# Substitutions in a nanobody designed against Leeuwenhoekiella dihydroorotase

The target is dihydroorotase from Leeuwenhoekiella.

Target sequence: MKTFIAIAAMALGLTTLQAQNTCETPQLKAGDVIKIASPSHATYSHINFPKSNFIIKRGGIANHKSLINKEVEVTEVKMENGCVAQIEVKLKDGKKFFNVVREVSIDVEDALAAGEIRLLKS

Starting nanobody (VHH), numbered sequentially rather than by an antibody scheme: EVQLVESGGGVVQPGRSLRLSCAASGFLIEYFGMHWVRQAPGKGLEWIGNIRYDGSTNYNPSLKSLVTISRDDSTNTLYLQMNSLRAEDTAIYYCARKVGNGSPLYYWGKGTLVTVSS

A model of the two together, with the target as the first chain:
């Protein structure tokens, strides 16, 4: 089913869906706050942390599960095809991730899909 | 893993209404655009409409007065309400999701058959 003709048919019909306002996923901006959720594996697949060896060599503690439920603030947004694709984030409390890096990038759509981040509901 | 399972199809009489469901798992539908597409016998795929993360909807202009797309985020379920069904609405109905913005529809359910017949 993954290679079904439906992919090609939808691509042919995209002329009505090419407007900038057709972004289907959340459009985050600088200053927004989101939550780190559970990693999809032993570590996060879609939050681009340094490798554990780098963290340890810099005197940090590579305990990724310690980040669960931590709030992060968006500092920069990178767009692809007129929609948010990647964000840079910092911990809301002002600390460095693992005491090593101040900012990391998140592949937003994949991170949302894998449940590695969640938006705050007010 | 992403799974989409449609249900609610069957044989209905012309003029009646029908609501289809699409149960999603492996992701939260509140974060992604969801689409309905149908394929009548011997015909190509026809896009029905979508619902975006913010709840806004777009419809195929030829079907706009006949269909309503909604979702229930608490049950992770997408719906298609169809009214005043006609014989030409006989089709397999699919729900679908893109991989990401700007990509084609990639994740599909197996479909649910709707037959409009006396």
């Amino acid at each position: 089913m993954k290679t079904f003709i439906a992919i090609a048919a939808m691509a042919l019909g995209l002329t009505t869906l090419q407007a900038q306002n057709t972004c289907e996923t959340p459009q985050l901006k600088a200053g927004d706050v989101i939550k780190i959720a559970s990693p999809s594996h032993a570590t996060y697949s879609h939050i681009n942390f340094p490798k554990s060896n780098f963290i340890i060599k810099r005197g940090g503690i590579a305990n990724h599960k310690s980040l669960i439920n931590k709030e992060v603030e968006v500092t920069e947004v990178k767009m692809e095809n007129g929609c948010v694709a990647q964000i840079e984030v910092k911990l809301k409390d002002g600390k460095k991730f693992f005491n090593v890096v101040r900012e990391v990038s998140i592949d937003v759509e994949d991170a949302l899909a894998a449940g590695e981040i969640r938006l705050l509901k007010s | 893993e992403v799974q989409l399972v449609e249900s609610g199809g069957g044989v209905v009489q012309p003029g009646r209404s029908l609501r289809l469901s699409c149960a999603a798992s492996g992701f939260l539908i509140e974060y992604f655009g969801m689409h309905w597409v149908r394929q009548a016998p011997g015909k190509g795929l026809e896009w029905i409409g979508n619902i975006r993360y913010d709840g806004s909807t777009n419809y195929n202009p030829s079907l706009k007065s006949l269909v309503t797309i909604s979702r229930d985020d608490s049950t992770n379920t997408l719906y298609l309400q169809m009214n005043s069904l006609r014989a030409e609405d006989t089709a397999i109905y699919y729900c679908a999701r893109k991989v990401g913005n700007g990509s084609p529809l990639y994740y599909w359910g197996k479909g649910t058959l709707v037959t409009v017949s006396s």

All structures and changes in binding described here are computational predictions, and none has been checked by measurement.

## R52H

Replacing R52 in the nanobody's CDR2 with histidine reduces predicted binding relative to the starting design. The arginine hydrogen-bonds to the backbone of target N21 and lies against target E24. The shorter histidine only grazes target residues N21 to E24, and the pose shifts. Binder F32 gains contact with target E109, which apparently does not make up for the loss.

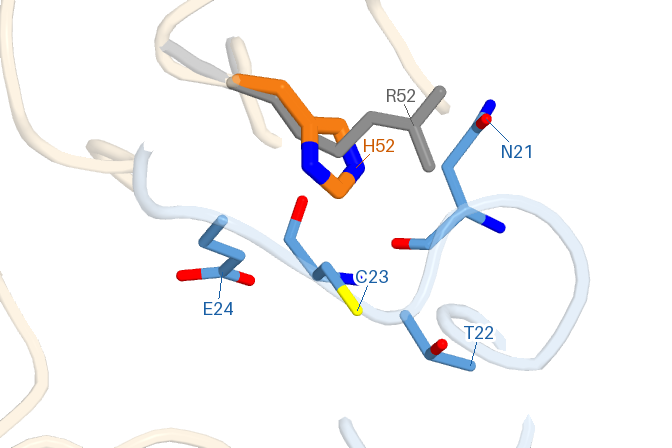
R52H is shown with the old side chain in gray, the new one in orange, and target N21, T22, C23 and E24 in blue. These views use one predicted model apiece and draw its polar contacts as dashes; the text goes by what most predictions agree on, which may be fewer bonds.

## F32T

With F32T in CDR1, predicted binding is essentially unchanged. The phenylalanine rests against target T25, L112 and A113, whereas threonine makes little contact. The nanobody repositions, losing the contacts of its Y31 with target L119 and the backbone hydrogen bond from its G33 to target E24. In exchange, binder L28 gains packing and a backbone hydrogen bond with target A113, and binder R97 forms a salt bridge with target E109. These effects may roughly cancel, and the starting design remains the current lead.

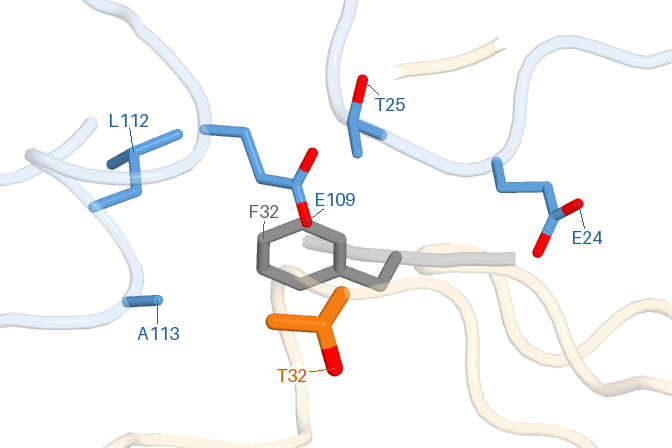
F32T is shown with target E24, T25, E109, L112 and A113.

## Y106R

The CDR3 substitution Y106R reduces predicted binding. Neither tyrosine nor arginine holds a stable contact with the target, so the effect is probably indirect. In the same loop, N101 loses its side-chain and backbone hydrogen bonds to target E109, while the backbone of binder G100 bonds to that glutamate instead. This may be a poorer arrangement for CDR3.

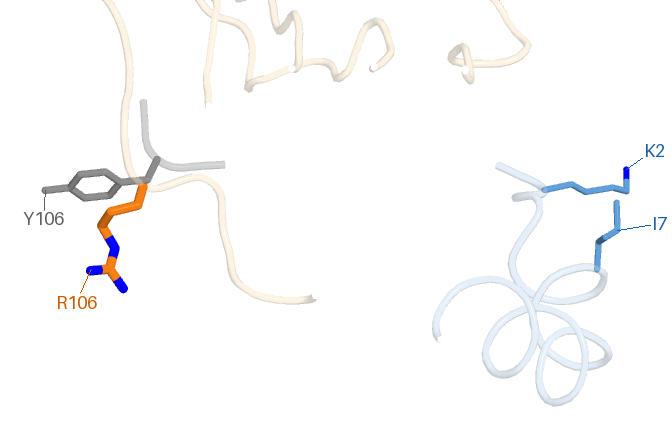
Y106R appears with target K2 and I7.

## Y53T

Predicted binding is greatly reduced by Y53T in CDR2. The tyrosine lies along target E24, T25 and P26, and its backbone hydrogen-bonds to that of E24. The threonine variant cannot be placed reliably on the target, so its contacts are unknown. A small, branched side chain plausibly cannot cover the stretch that the flat ring covers.

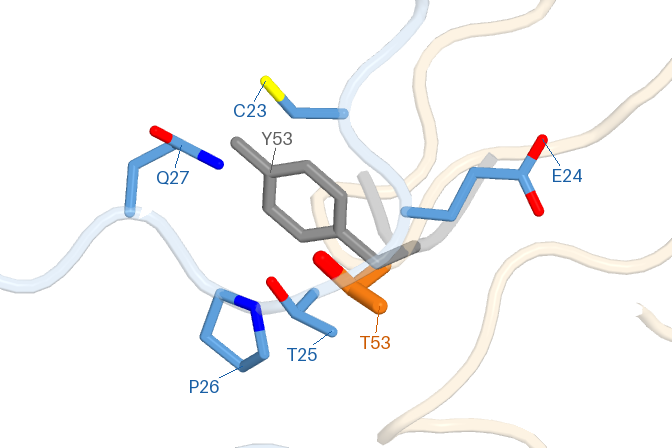
Y53T is drawn with target residues C23 to Q27.

## R52N

Asparagine in place of CDR2 residue R52 leaves predicted binding about the same, and the substitution is not kept. The pose shifts, but N52 retains contact with target E24 and hydrogen-bonds to target T22 instead of the N21 backbone. Together with R52H, this suggests that keeping some hold on this target loop matters more here than arginine's length or charge.

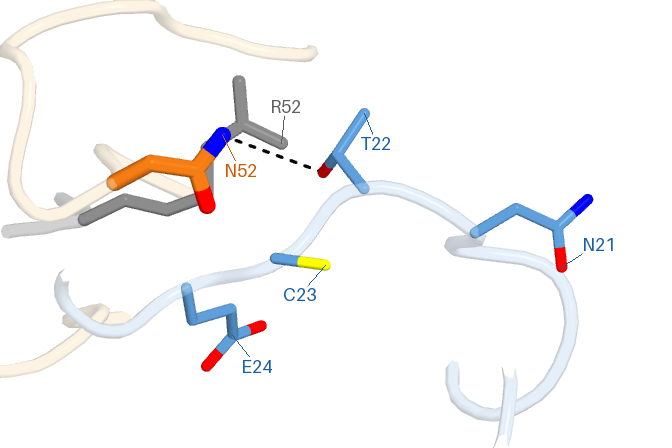
R52N is shown with target N21, T22, C23 and E24.

## Y53H

The CDR2 variant Y53H has reduced predicted binding. Histidine preserves the backbone hydrogen bond to target E24 and the packing along E24 to P26, and it adds a hydrogen bond to the backbone of target T25. The pose shifts, but the contacts themselves do not explain the decline. The penalty is milder than with threonine, consistent with a smaller ring being a partial substitute for tyrosine.

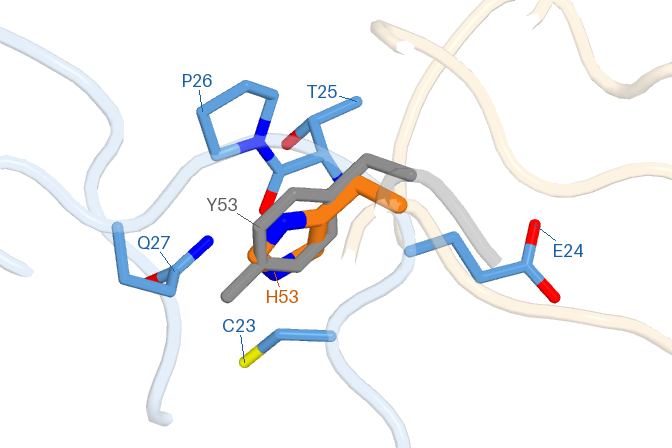
Y53H appears with target residues C23 to Q27.

## Y106W

Tryptophan in place of CDR3 residue Y106 improves predicted binding. Where tyrosine has no lasting contact, W106 packs against target L12 and forms a main-chain hydrogen bond with target A6. The larger indole ring may reach hydrophobic surface that tyrosine does not.

The pose also changes. Binder E30 gains a salt bridge with target R118, and binder N101 and Y107 settle against target E109 and I5, respectively. Meanwhile, binder F32 leaves target L112, and target E24 loses its hydrogen bond with binder N50 and its packing with binder R52. The benefit may therefore reflect the whole rearrangement. This variant becomes the current lead.

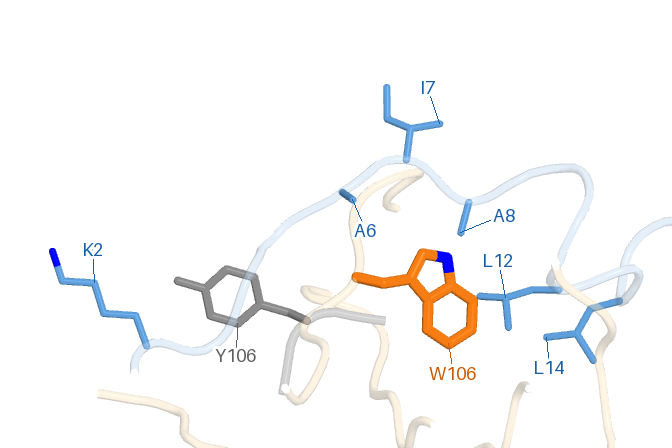
Y106W is shown with target K2, A6, I7, A8, L12 and L14.

## F32D

Adding the CDR1 substitution F32D to the current lead sharply reduces predicted binding. It removes the ring's packing against target T25 and A113 and puts a negative charge near target E109. Backbone hydrogen bonds from binder G33 to target E24 and from binder N101 to target E109 are lost, although CDR2 regains contacts with E24. Since threonine is tolerated here in the starting design, charge repulsion is a likelier cause than loss of the ring alone.

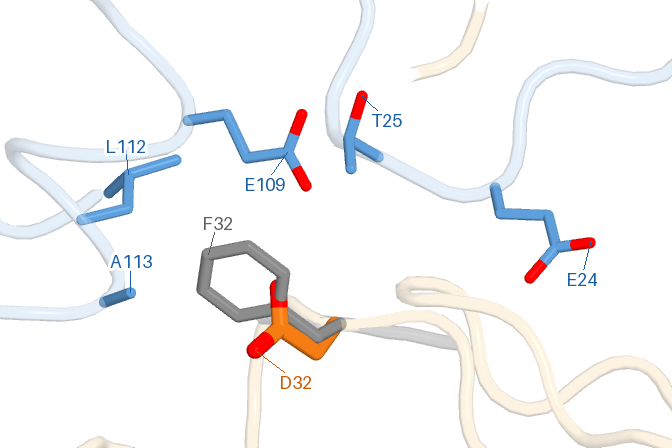
F32D is drawn with target E24, T25, E109, L112 and A113.

## F27Y

Predicted binding is effectively unchanged by F27Y in CDR1. Either ring rests on target A113, and the added hydroxyl makes no new hydrogen bond to the target. Elsewhere, binder F32 recovers contact with target L112, while framework residue W108 loses contact with target A8. The current lead keeps F27.

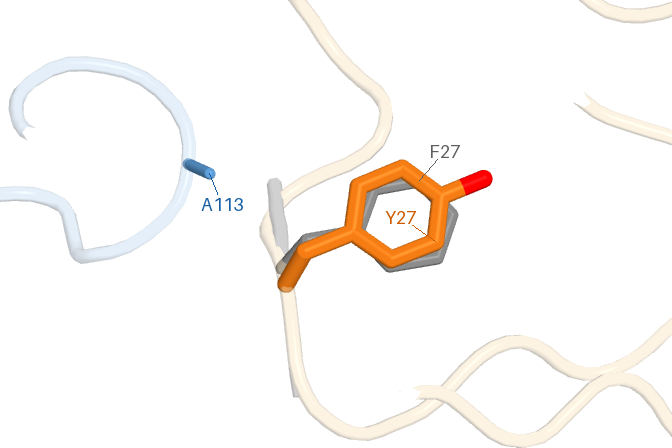
F27Y appears with target A113.

## Y53R

The CDR2 substitution Y53R strongly reduces predicted binding. In the current lead, tyrosine still covers target E24, T25 and P26, but with arginine no dependable binding orientation emerges. Arginine is large, flexible and charged, so size alone seems insufficient. The results for threonine, histidine and arginine together suggest a preference for a broad aromatic face.

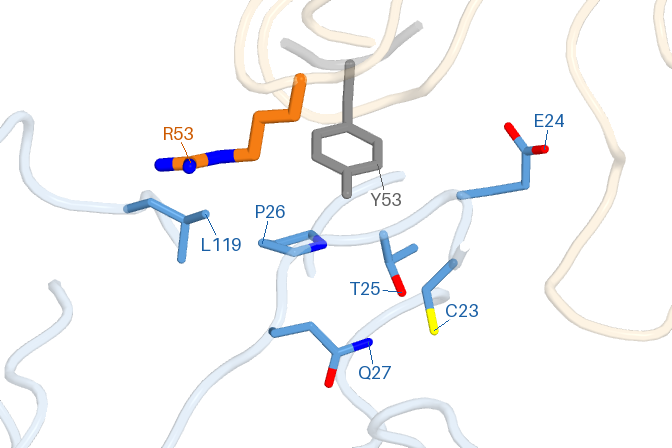
Y53R is shown with target residues C23 to Q27 and L119.

## N101F

With N101F in CDR3, predicted binding is greatly reduced. The asparagine fits against target C23, C83 and E109, and it hydrogen-bonds to target T25, E109 and the backbone of E24. It thus links a target loop to a helical residue distant in sequence. The phenylalanine variant yields no reliable model of the complex. Its ring cannot reproduce the amide's hydrogen bonds and may also be too bulky for the site.

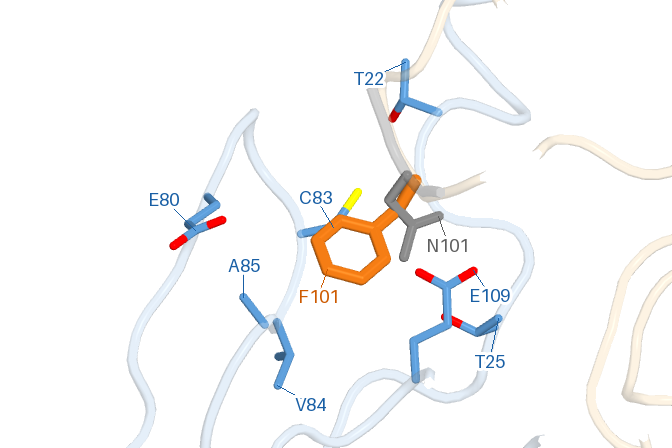
N101F is drawn with target T22, T25, E80, C83, V84, A85 and E109.

## G100K

Predicted binding is improved by G100K in CDR3. Glycine has no side chain and only brushes target E109, whereas lysine forms a salt bridge with target D110. Both target residues are acidic and lie in a helix, so charge complementarity is the likely reason for the gain. Binder framework residue L45 also comes into contact with target M10. The current lead now carries G100K and Y106W.

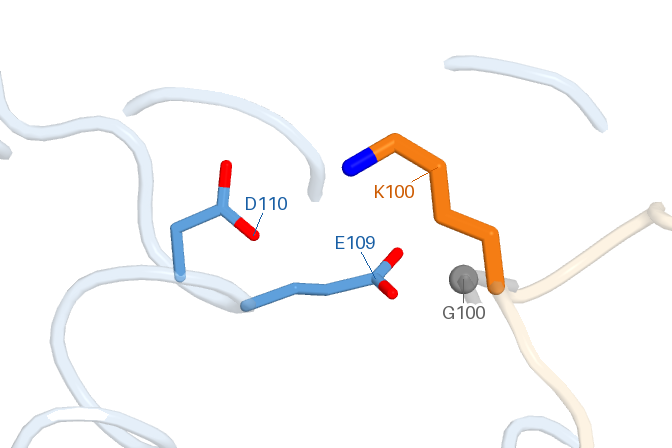
G100K appears with target E109 and D110.

## L28P

The CDR1 variant L28P shows improved predicted binding. Leucine contacts target G115 and makes a main-chain hydrogen bond with target A113. Proline gives up these contacts and sits against target L112 and A113. Its compact ring may suit this nonpolar helical surface and could also stiffen CDR1. The gain comes despite losing the salt bridge from binder E30 to target R118 and the contact of binder L45 with target M10. L28P joins G100K and Y106W in the current lead.

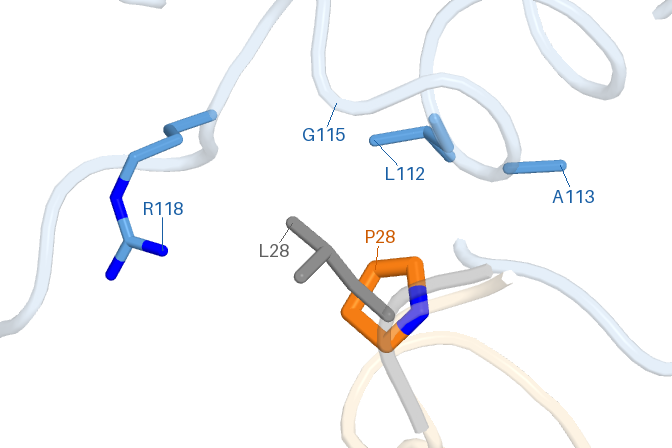
L28P is shown with target L112, A113, G115 and R118.

## F32Y

Changing CDR1 residue F32 to tyrosine greatly reduces predicted binding. The ring still meets target T25 and A113 but no longer packs against L112. Tyrosine adds a hydrogen bond to the backbone of target E109, and binder K100 gains contact with the same residue. The hydroxyl may be costly to bury or may push the ring out of place, but these modest contact changes do not fully explain so large a loss.

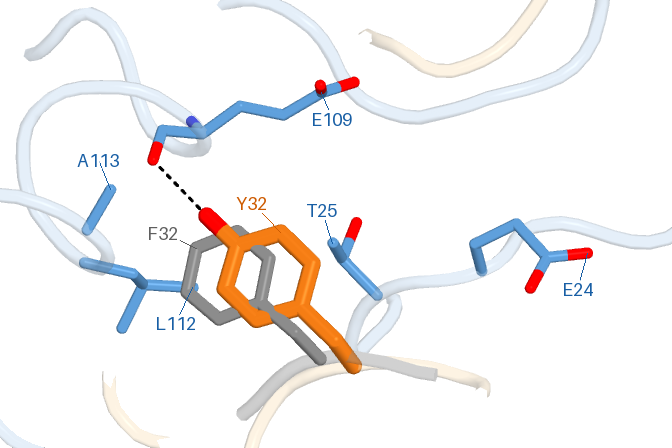
F32Y is drawn with target E24, T25, E109, L112 and A113.

## Y31K

Predicted binding is sharply reduced when CDR1 residue Y31 becomes lysine. The tyrosine nestles among target P26, L112, R118 and L119 and hydrogen-bonds to the L119 backbone. Lysine makes only glancing contact with target E24 to P26 and L119. A flexible, charged chain probably suits this largely nonpolar site poorly, and new packing of binder N101 against target E24 does not compensate.

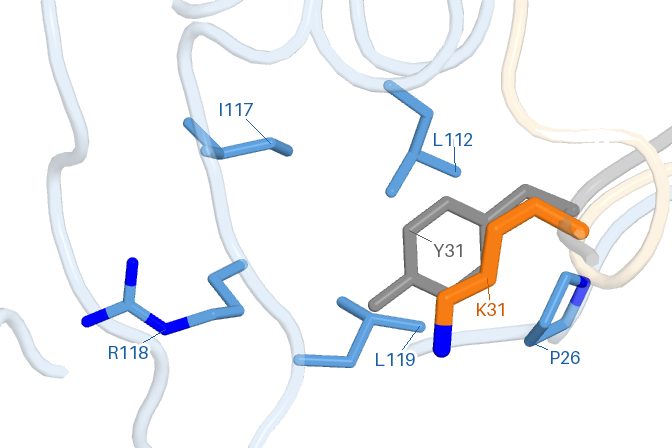
Y31K appears with target P26, L112, I117, R118 and L119.

## Y31V

Y31V, at the same CDR1 position, greatly reduces predicted binding. Valine keeps contact with target L112 but loses the rest of the tyrosine's packing and its hydrogen bond. Binder P28 and F32 also disengage from target L112, and binder L105 from target A9. Hydrophobicity alone therefore seems inadequate, although neither Y31 variant separates the contribution of the ring from that of its hydroxyl.

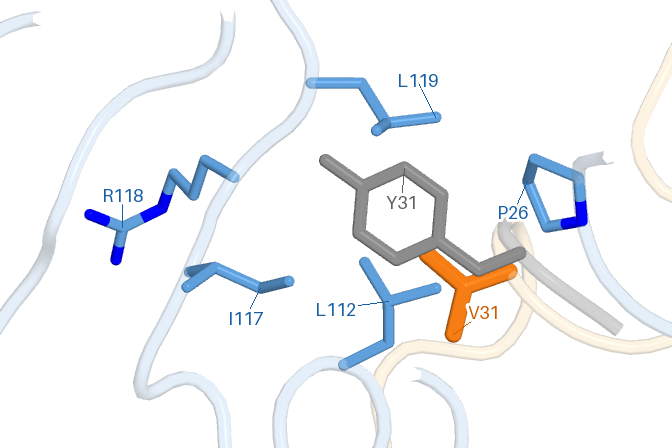
Y31V is shown with target P26, L112, I117, R118 and L119.

## The design carrying L28P, G100K and Y106W

The best design of the series combines L28P, G100K and Y106W. Its predicted binding is greatly improved over the starting design, and its modelled interface is well defined.

Final sequence: EVQLVESGGGVVQPGRSLRLSCAASGFPIEYFGMHWVRQAPGKGLEWIGNIRYDGSTNYNPSLKSLVTISRDDSTNTLYLQMNSLRAEDTAIYYCARKVKNGSPLWYWGKGTLVTVSS

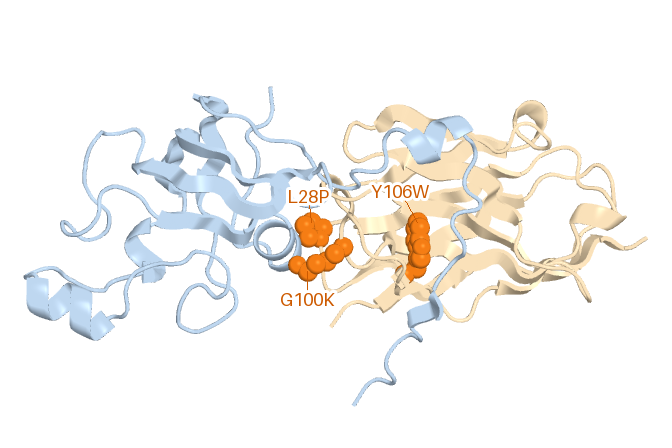
The whole final complex is shown with the target in pale blue, the nanobody in pale orange, and the side chains from L28P, G100K and Y106W as orange spheres.

The predictions favor a binder that spans the target's C23 to P26 loop and its helical surface from E109 to A113. Binder Y31, Y53 and N101 appear to carry this interface, since every replacement tried reduces predicted binding. Position 31 favors an aromatic side chain that can also hydrogen-bond to the target L119 backbone. Position 53 favors a broad ring along target E24 to P26, and position 101 a compact polar group between target T25 and E109. Binder G33, H35 and K98 also engage target E24, but are untested.

Around this core, the predictions favor proline at binder position 28 against target L112 and A113, and lysine at 100 opposite target D110. Tryptophan is preferred at binder position 106, though it is not among the final model's main contacts and may act through the pose. Phenylalanine suits position 32. F32T, R52N and F27Y are each about neutral in the design where they are tried.

The models argue against small or positively charged replacements for binder Y31 and Y53, histidine at 52 or 53, a bulky nonpolar ring at 101, and arginine at 106. At position 32, close to target E109, they disfavor both a negative charge and a hydroxyl added to the ring.